Mutations in a nanobody designed against molybdopterin-guanine dinucleotide biosynthesis protein B

The target is molybdopterin-guanine dinucleotide biosynthesis protein B from Nitrospirota, with the sequence: MPPVVSFVAASSNSGKTTLIEKIVPILKVRGLRVAVIKHASKGFDVDQPGKDSWRFQEAGADAVVLVGPEQLAVMRRLTGPPAPGEVELLAGNVDIIIKEGFKQDEINRIEVFRAGVSAERPLSLDDPSFLALVSDKPFSVPIPRFDLDDAEGVAEFIVRLHGL

The starting binder is a nanobody, numbered sequentially rather than by an antibody scheme: EVQLVESGGGVVQPGRSLRLSCAASGFTVSSYLMHWVRQAPGKGLEWIGNIFPDGSTLYNPSLKSLVTISRDDSTNTLYLQMNSLRAEDTAIYYCARINVPKAGQPAQNYWGKGTLVTVSS

Predicted starting complex, target first:
Amino acid sequence: MPPVVSFVAASSNSGKTTLIEKIVPILKVRGLRVAVIKHASKGFDVDQPGKDSWRFQEAGADAVVLVGPEQLAVMRRLTGPPAPGEVELLAGNVDIIIKEGFKQDEINRIEVFRAGVSAERPLSLDDPSFLALVSDKPFSVPIPRFDLDDAEGVAEFIVRLHGL
Amino acid sequence: EVQLVESGGGVVQPGRSLRLSCAASGFTVSSYLMHWVRQAPGKGLEWIGNIFPDGSTLYNPSLKSLVTISRDDSTNTLYLQMNSLRAEDTAIYYCARINVPKAGQPAQNYWGKGTLVTVSS
Repeated sequence: MPPVVSFVAASSNSGKTTLIEKIVPILKVRGLRVAVIKHASKGFDVDQPGKDSWRFQEAGADAVVLVGPEQLAVMRRLTGPPAPGEVELLAGNVDIIIKEGFKQDEINRIEVFRAGVSAERPLSLDDPSFLALVSDKPFSVPIPRFDLDDAEGVAEFIVRLHGL
Repeated sequence: EVQLVESGGGVVQPGRSLRLSCAASGFTVSSYLMHWVRQAPGKGLEWIGNIFPDGSTLYNPSLKSLVTISRDDSTNTLYLQMNSLRAEDTAIYYCARINVPKAGQPAQNYWGKGTLVTVSS
């Protein structure tokens, strides 16, 4: 199982997606294969009405697999919550897994905090179990802190933490 | 049983240097991410830096010209070298193992009792 790093925030609009978008290419330049697992708590639609794949799903298919020259997509109907670690196995043959939006994660967490998006303090002020804090303001926390725009520093921290 | 014991604190004049020790037992320091953290009177906890299992280090940018973290694997001891000490460096200094365990295990944080450093003219 490749290492997993989970980016979490107390509020939406914290900059998690933007930060991950910058980190992925930095890891790729180092020769690492990277998977990203996104929690879509409100669901998602990746298909369009009228497409063959959409029609197969409407007909009741439990899974539809699209095989293209450069991409593979799997749309699978869930019958219950995935088993622990099952989603990570779907990431395939990678060197690192980045998770985004899994608010219930308890380990391997990096907090992302943007001031002015909510009234809350960063969780890291009171919880040193986070690996690091990424924030747009300085805070006195017992863990490493990076600026929101320091994707290079965050990526390097992740690489050194996992011996990649 | 995991234990961390800091030592080497005391009263020191501004501009001087001081080396703190953290003796670890119950685990191998080189197997974990190890931190130095401090708390000045009436302030919150402030991260000083860490040493990775591979021996490389990362420092708080505001302190990185003043501190060096090292480790002696043969004695299972972590060190914090502090130079050009200032009055604002007066604090209780802690070593910590804030390791994120393997999947399926809860995070376990271990702290020493701390050693007091007073920088006073």

All structures and outcomes described here are computed predictions, and none has been measured.

The first trial assesses target binding for the binder variant A103I/Q105E, which is predicted to bind about as strongly as the starting design. In CDR3, A103 has no lasting contact, and the larger isoleucine only grazes target M1. Q105 brushes target I107, a contact that glutamate gives up, while binder I98 comes to rest against target I143. These small exchanges bring no evident net benefit, and the starting design remains the running best.

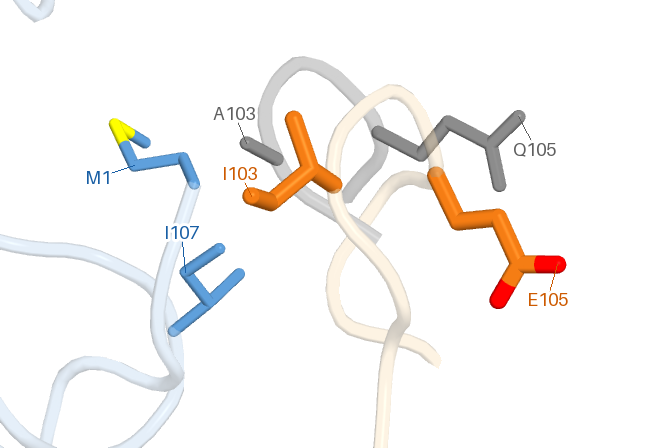
A103I/Q105E with target M1 and I107, showing old side chains in gray, new ones in orange and target residues in blue. Here and below, any dashes link polar atoms that lie close in one sampled model; the text counts only contacts that most of the models share.

Given N109W, predicted binding stays roughly level. This CDR3 asparagine lightly touches target P128 and S129, whereas tryptophan hydrogen-bonds to the P128 backbone and lies against target I143. Elsewhere, the backbone hydrogen bond between binder T57 and target R160 disappears, which may offset the gain. The mutation is not kept.

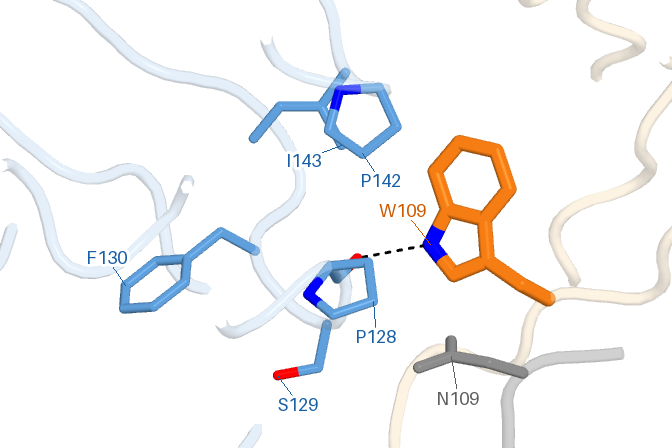
N109W with target P128, S129, F130, P142 and I143.

Grafting T57Q/K102I onto the running best leaves its modelled grip on the target essentially unchanged. In CDR2, position 57 trades its backbone hydrogen bond to target R160 for a glancing contact, and in CDR3, position 102 loses a faint contact with target I107. Neither interaction appears essential, and both mutations are set aside.

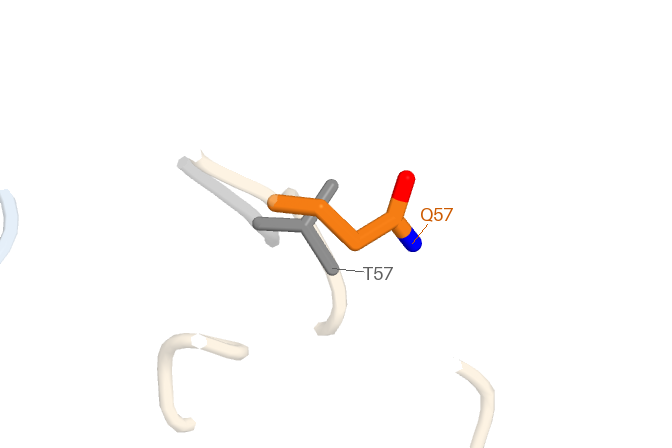
T57Q, with no target residue near enough to be drawn.

The T57P/L58F variant is expected to keep about the affinity of the running best. Proline preserves the backbone hydrogen bond to target R160. Next to it in CDR2, L58 rests on target F146, and phenylalanine reaches both F146 and F157. The contacts do not explain why this added aromatic packing brings no gain, and the pair is not carried forward.

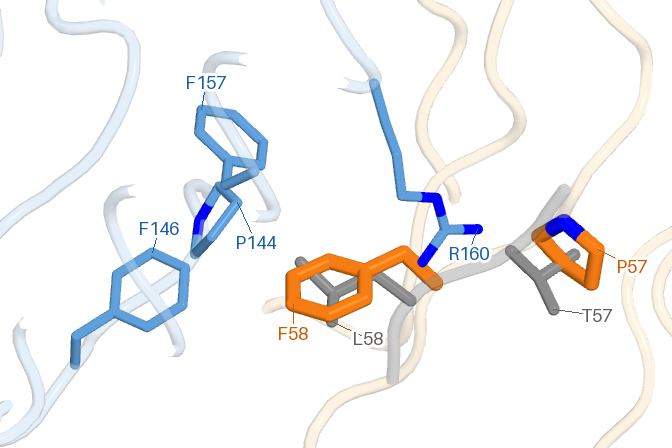
T57P/L58F with target P144, F146, F157 and R160.

Assessed for binding to the target, the V29I/A107S variant is predicted to bind more strongly than the running best. Position 29, in CDR1, makes no persistent target contact as either valine or isoleucine. In CDR3, binder A107 skims target I107 and S129, while serine sits more firmly against I107. The gain could come from that closer fit or from an effect of I29 within the nanobody, but the trial cannot separate them. Both mutations enter the running best.

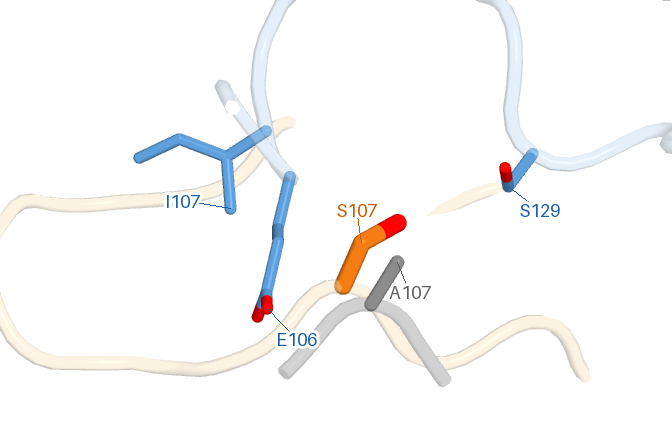
Binder mutation A107S with target E106, I107 and S129.

With L33Y, predicted binding drops sharply. L33, in CDR1, lies against F157 and L161, two hydrophobic residues on a target helix. The tyrosine variant cannot be placed reliably on the target, so its contacts are unknown. A plausible reading is that a long ring ending in a hydroxyl is too bulky or too polar for this spot. Leucine stays.

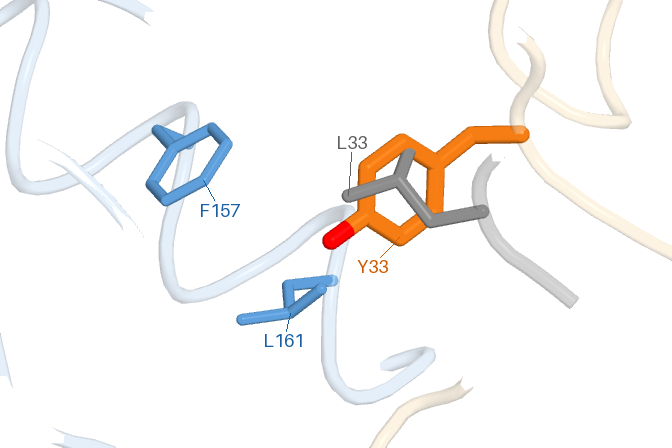
L33Y with target F157 and L161.

Introducing V100P/N109H into the running best greatly loosens its computed grip. Beforehand, V100 makes hydrophobic contact with target L161 and N109 hydrogen-bonds to the backbone of target P128; afterwards, no dependable arrangement of the complex emerges. Proline may distort CDR3 by restricting its backbone, and histidine may fail to reproduce the hydrogen bond. Either or both could be responsible, and neither is retained.

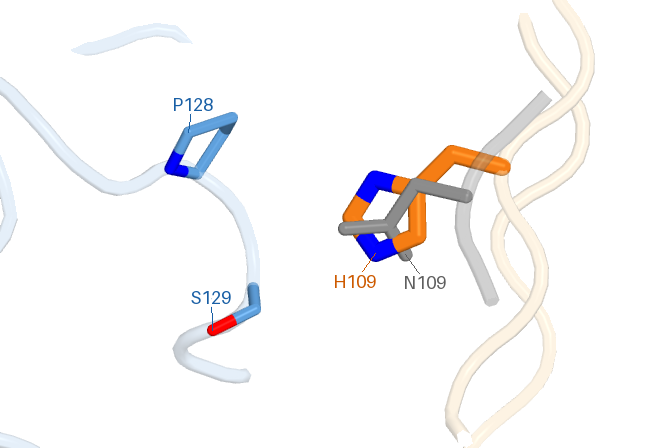
N109H with target P128 and S129.

The P106K variant is predicted to have much the same affinity as the running best. Proline and lysine alike make only marginal contact with target I107. That a rigid residue can give way to a flexible, charged one suggests that this CDR3 position contributes little to the interface. The running best keeps P106.

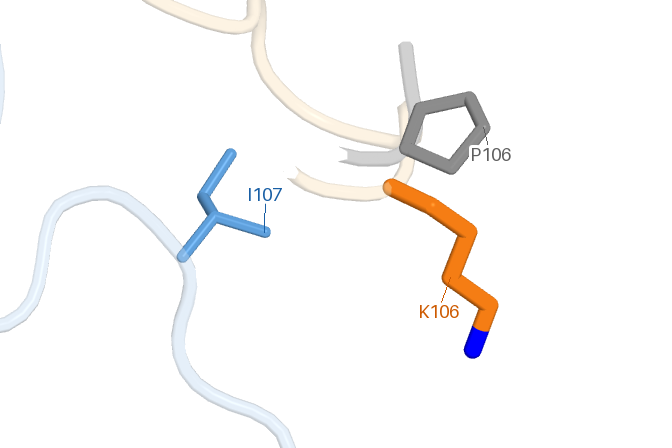
P106K with target I107.

When the L33I variant is assessed, it is predicted to bind the target more strongly than the running best. The CDR1 side chain itself touches less: leucine presses on target F157 and L161, while isoleucine only grazes L161. The binder shifts, however, so that its framework residue E46 meets target S140, and its CDR2 residue D54 lies against target R160 and forms a salt bridge with it. In exchange, binder H35 leaves target P144, binder F52 leaves target L161, and binder L45 loses a backbone hydrogen bond to target S140. Isoleucine branches closer to the backbone than leucine, and its shape may favor this new seating, with the benefit arising indirectly through contacts such as the salt bridge. L33I is carried forward.

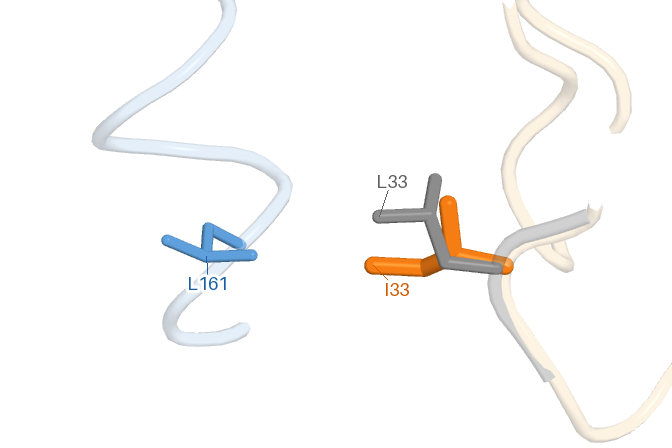
L33I with target L161, the old binder superimposed on the new binding position.

Given F52L, computed binding falls steeply. In CDR2, F52 lies against target F157 and R160, and the leucine variant has no reliably modelled binding mode. Leucine is still hydrophobic, so the loss suggests a need for the size and flat face of the ring, which suit both an aromatic neighbor and the long side chain of arginine. F52 is retained.

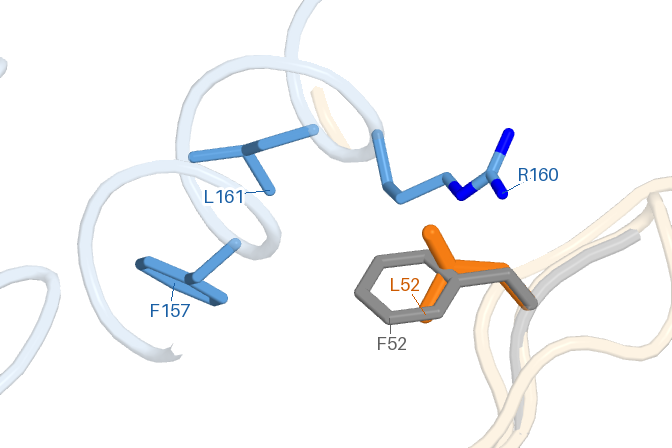
F52L with target F157, R160 and L161, the variant superimposed on the earlier design's position.

Grafting L58V onto the running best weakens its predicted grip by a wide margin. L58 now touches both target F146 and F157, but the shorter valine reaches only F146. Binder D54 also stops packing against target R160. Position 58 seems to need enough length to span the two aromatic residues, one on a strand and the other on the helix, and valine is discarded.

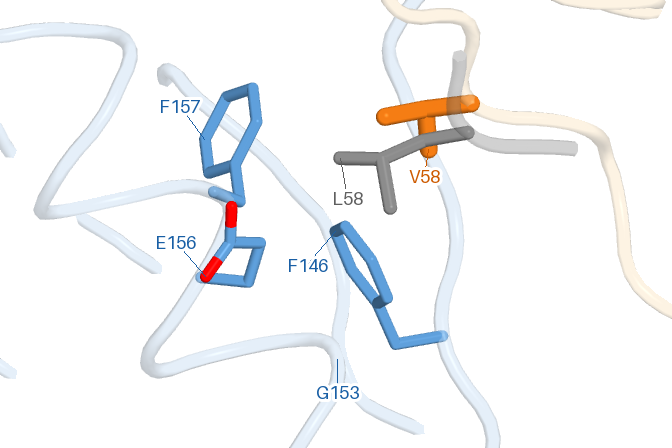
L58V with target F146, G153, E156 and F157.

The L58F variant is expected to gain affinity for the target. Phenylalanine keeps the contacts of leucine with target F146 and F157 and extends to E156 and R160, while binder F52 regains target L161. This broader coverage of the helix appears to outweigh the packing lost between binder V37 and target P142 and between binder D54 and target R160. The same mutation brings no gain in the earlier T57P/L58F trial, where the ring packs against only F146 and F157. The shift accompanying L33I may account for the difference, although the absence of P57 or the other intervening mutations could also matter. L58F joins the running best.

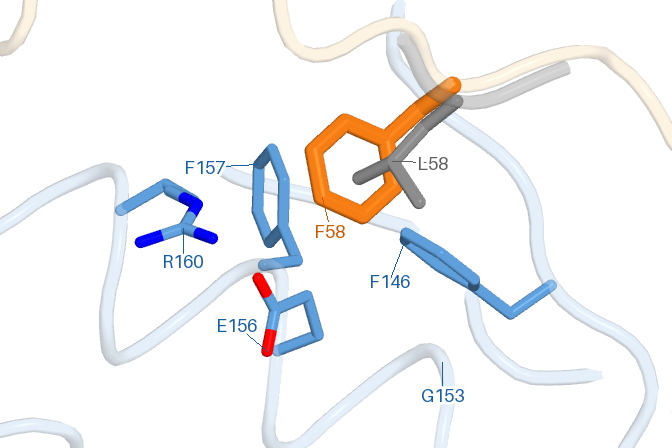
L58F with target F146, G153, E156, F157 and R160.

Assessed against the target, the D54G/Y59S variant is predicted to bind less strongly than the running best. Glycine removes the carboxylate that pairs with target R160 and leaves position 54 without a stable contact. Position 59, also in CDR2, just brushes target R145 as either tyrosine or serine. The lost salt bridge is the likelier cause, though neither mutation is tested alone. The pair is dropped.

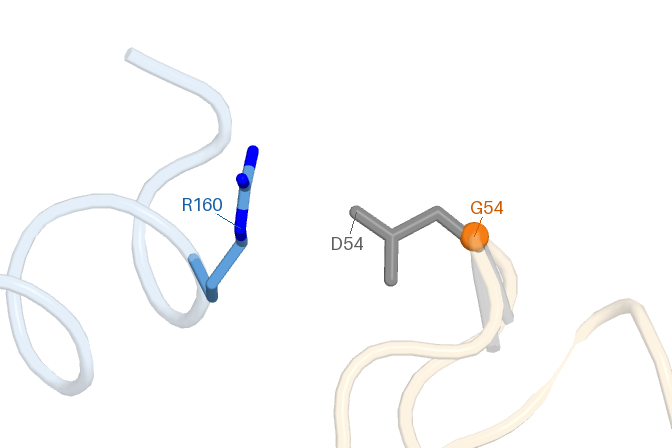
D54G with target R160.

With F58Y, modelled binding drops far below that of the running best. Tyrosine maintains contact with target E156 and R160 but loses F146 and F157. The hydrogen bond from binder S56 to target R160 also goes, although binder V37 returns to target P142. The only chemical addition is a hydroxyl, which may be costly to bury and so displace the ring from its aromatic partners. Phenylalanine stays.

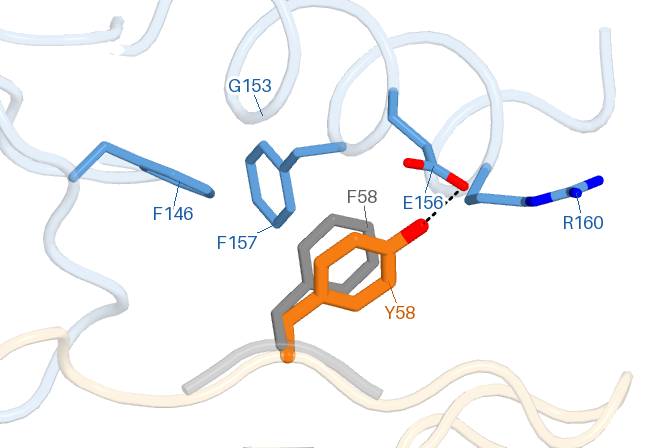
F58Y with target F146, G153, E156, F157 and R160.

Placing N50R in the running best severely loosens its predicted hold on the target. N50, in CDR2, makes only light contact with target P144 and F157, and the arginine variant yields no trustworthy complex. Light contact need not mean spare room: a long, charged side chain probably fits poorly beside these nonpolar residues. The mutation is not adopted.

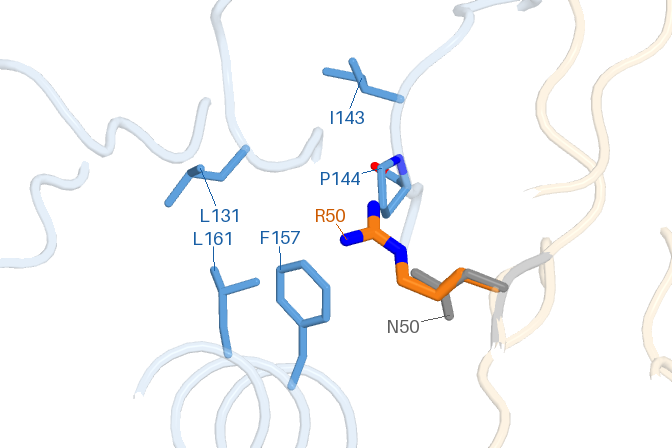
N50R with target L131, I143, P144, F157 and L161, the variant superimposed on the earlier design's position.

The F52Y variant is predicted to lose much of its affinity. F52 contacts target F157, R160 and L161, whereas tyrosine holds on to R160 alone. As at position 58, adding a hydroxyl costs the ring its hydrophobic partners, which suggests that this face of the helix tolerates a polar ring tip poorly. The running best is unchanged.

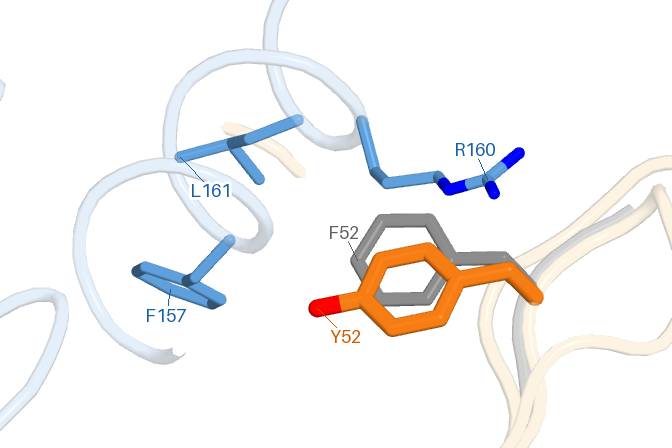
F52Y with target F157, R160 and L161.

The best design overall carries V29I/L33I/L58F/A107S and is predicted to bind far more strongly than the starting design, through a confidently modelled interface. Its sequence is: EVQLVESGGGVVQPGRSLRLSCAASGFTISSYIMHWVRQAPGKGLEWIGNIFPDGSTFYNPSLKSLVTISRDDSTNTLYLQMNSLRAEDTAIYYCARINVPKAGQPSQNYWGKGTLVTVSS

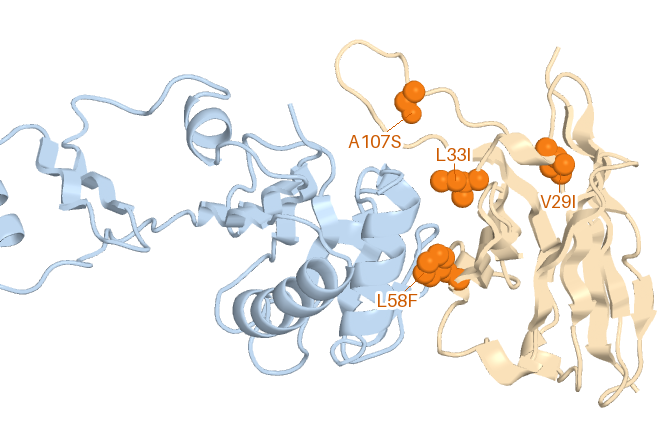
The final complex, with the target in pale blue, the binder in pale orange and side chains that differ from the start as orange spheres.

Against this target, the predictions favor a binder that covers the hydrophobic surface formed by target F146, F157 and L161 while giving target R160 polar partners. Phenylalanine is the preferred residue among those tried at binder positions 52 and 58, and binder V100 adds nonpolar contact with target L161. An acidic D54 and a hydrogen-bonding S56 engage the arginine. The framework supplies a further anchor, which no trial mutates: L45 and W47 pair backbone to backbone with target V141 and together cover target P142 to P144, E46 meets target S140, and P61 rests on target R145 to D147.

The predictions also favor isoleucine at binder position 33, apparently for the seating it allows, and I29 with S107 as a pair. They disfavor tyrosine at 33, 52 or 58, shrinking 52 to leucine or 58 to valine, arginine at 50, and the combinations V100P/N109H and D54G/Y59S. The mutations tried at binder positions 57, 102, 103, 105 and 106 make little difference, so predicted affinity appears to depend much more on the precise fit of nonpolar side chains around the target helix.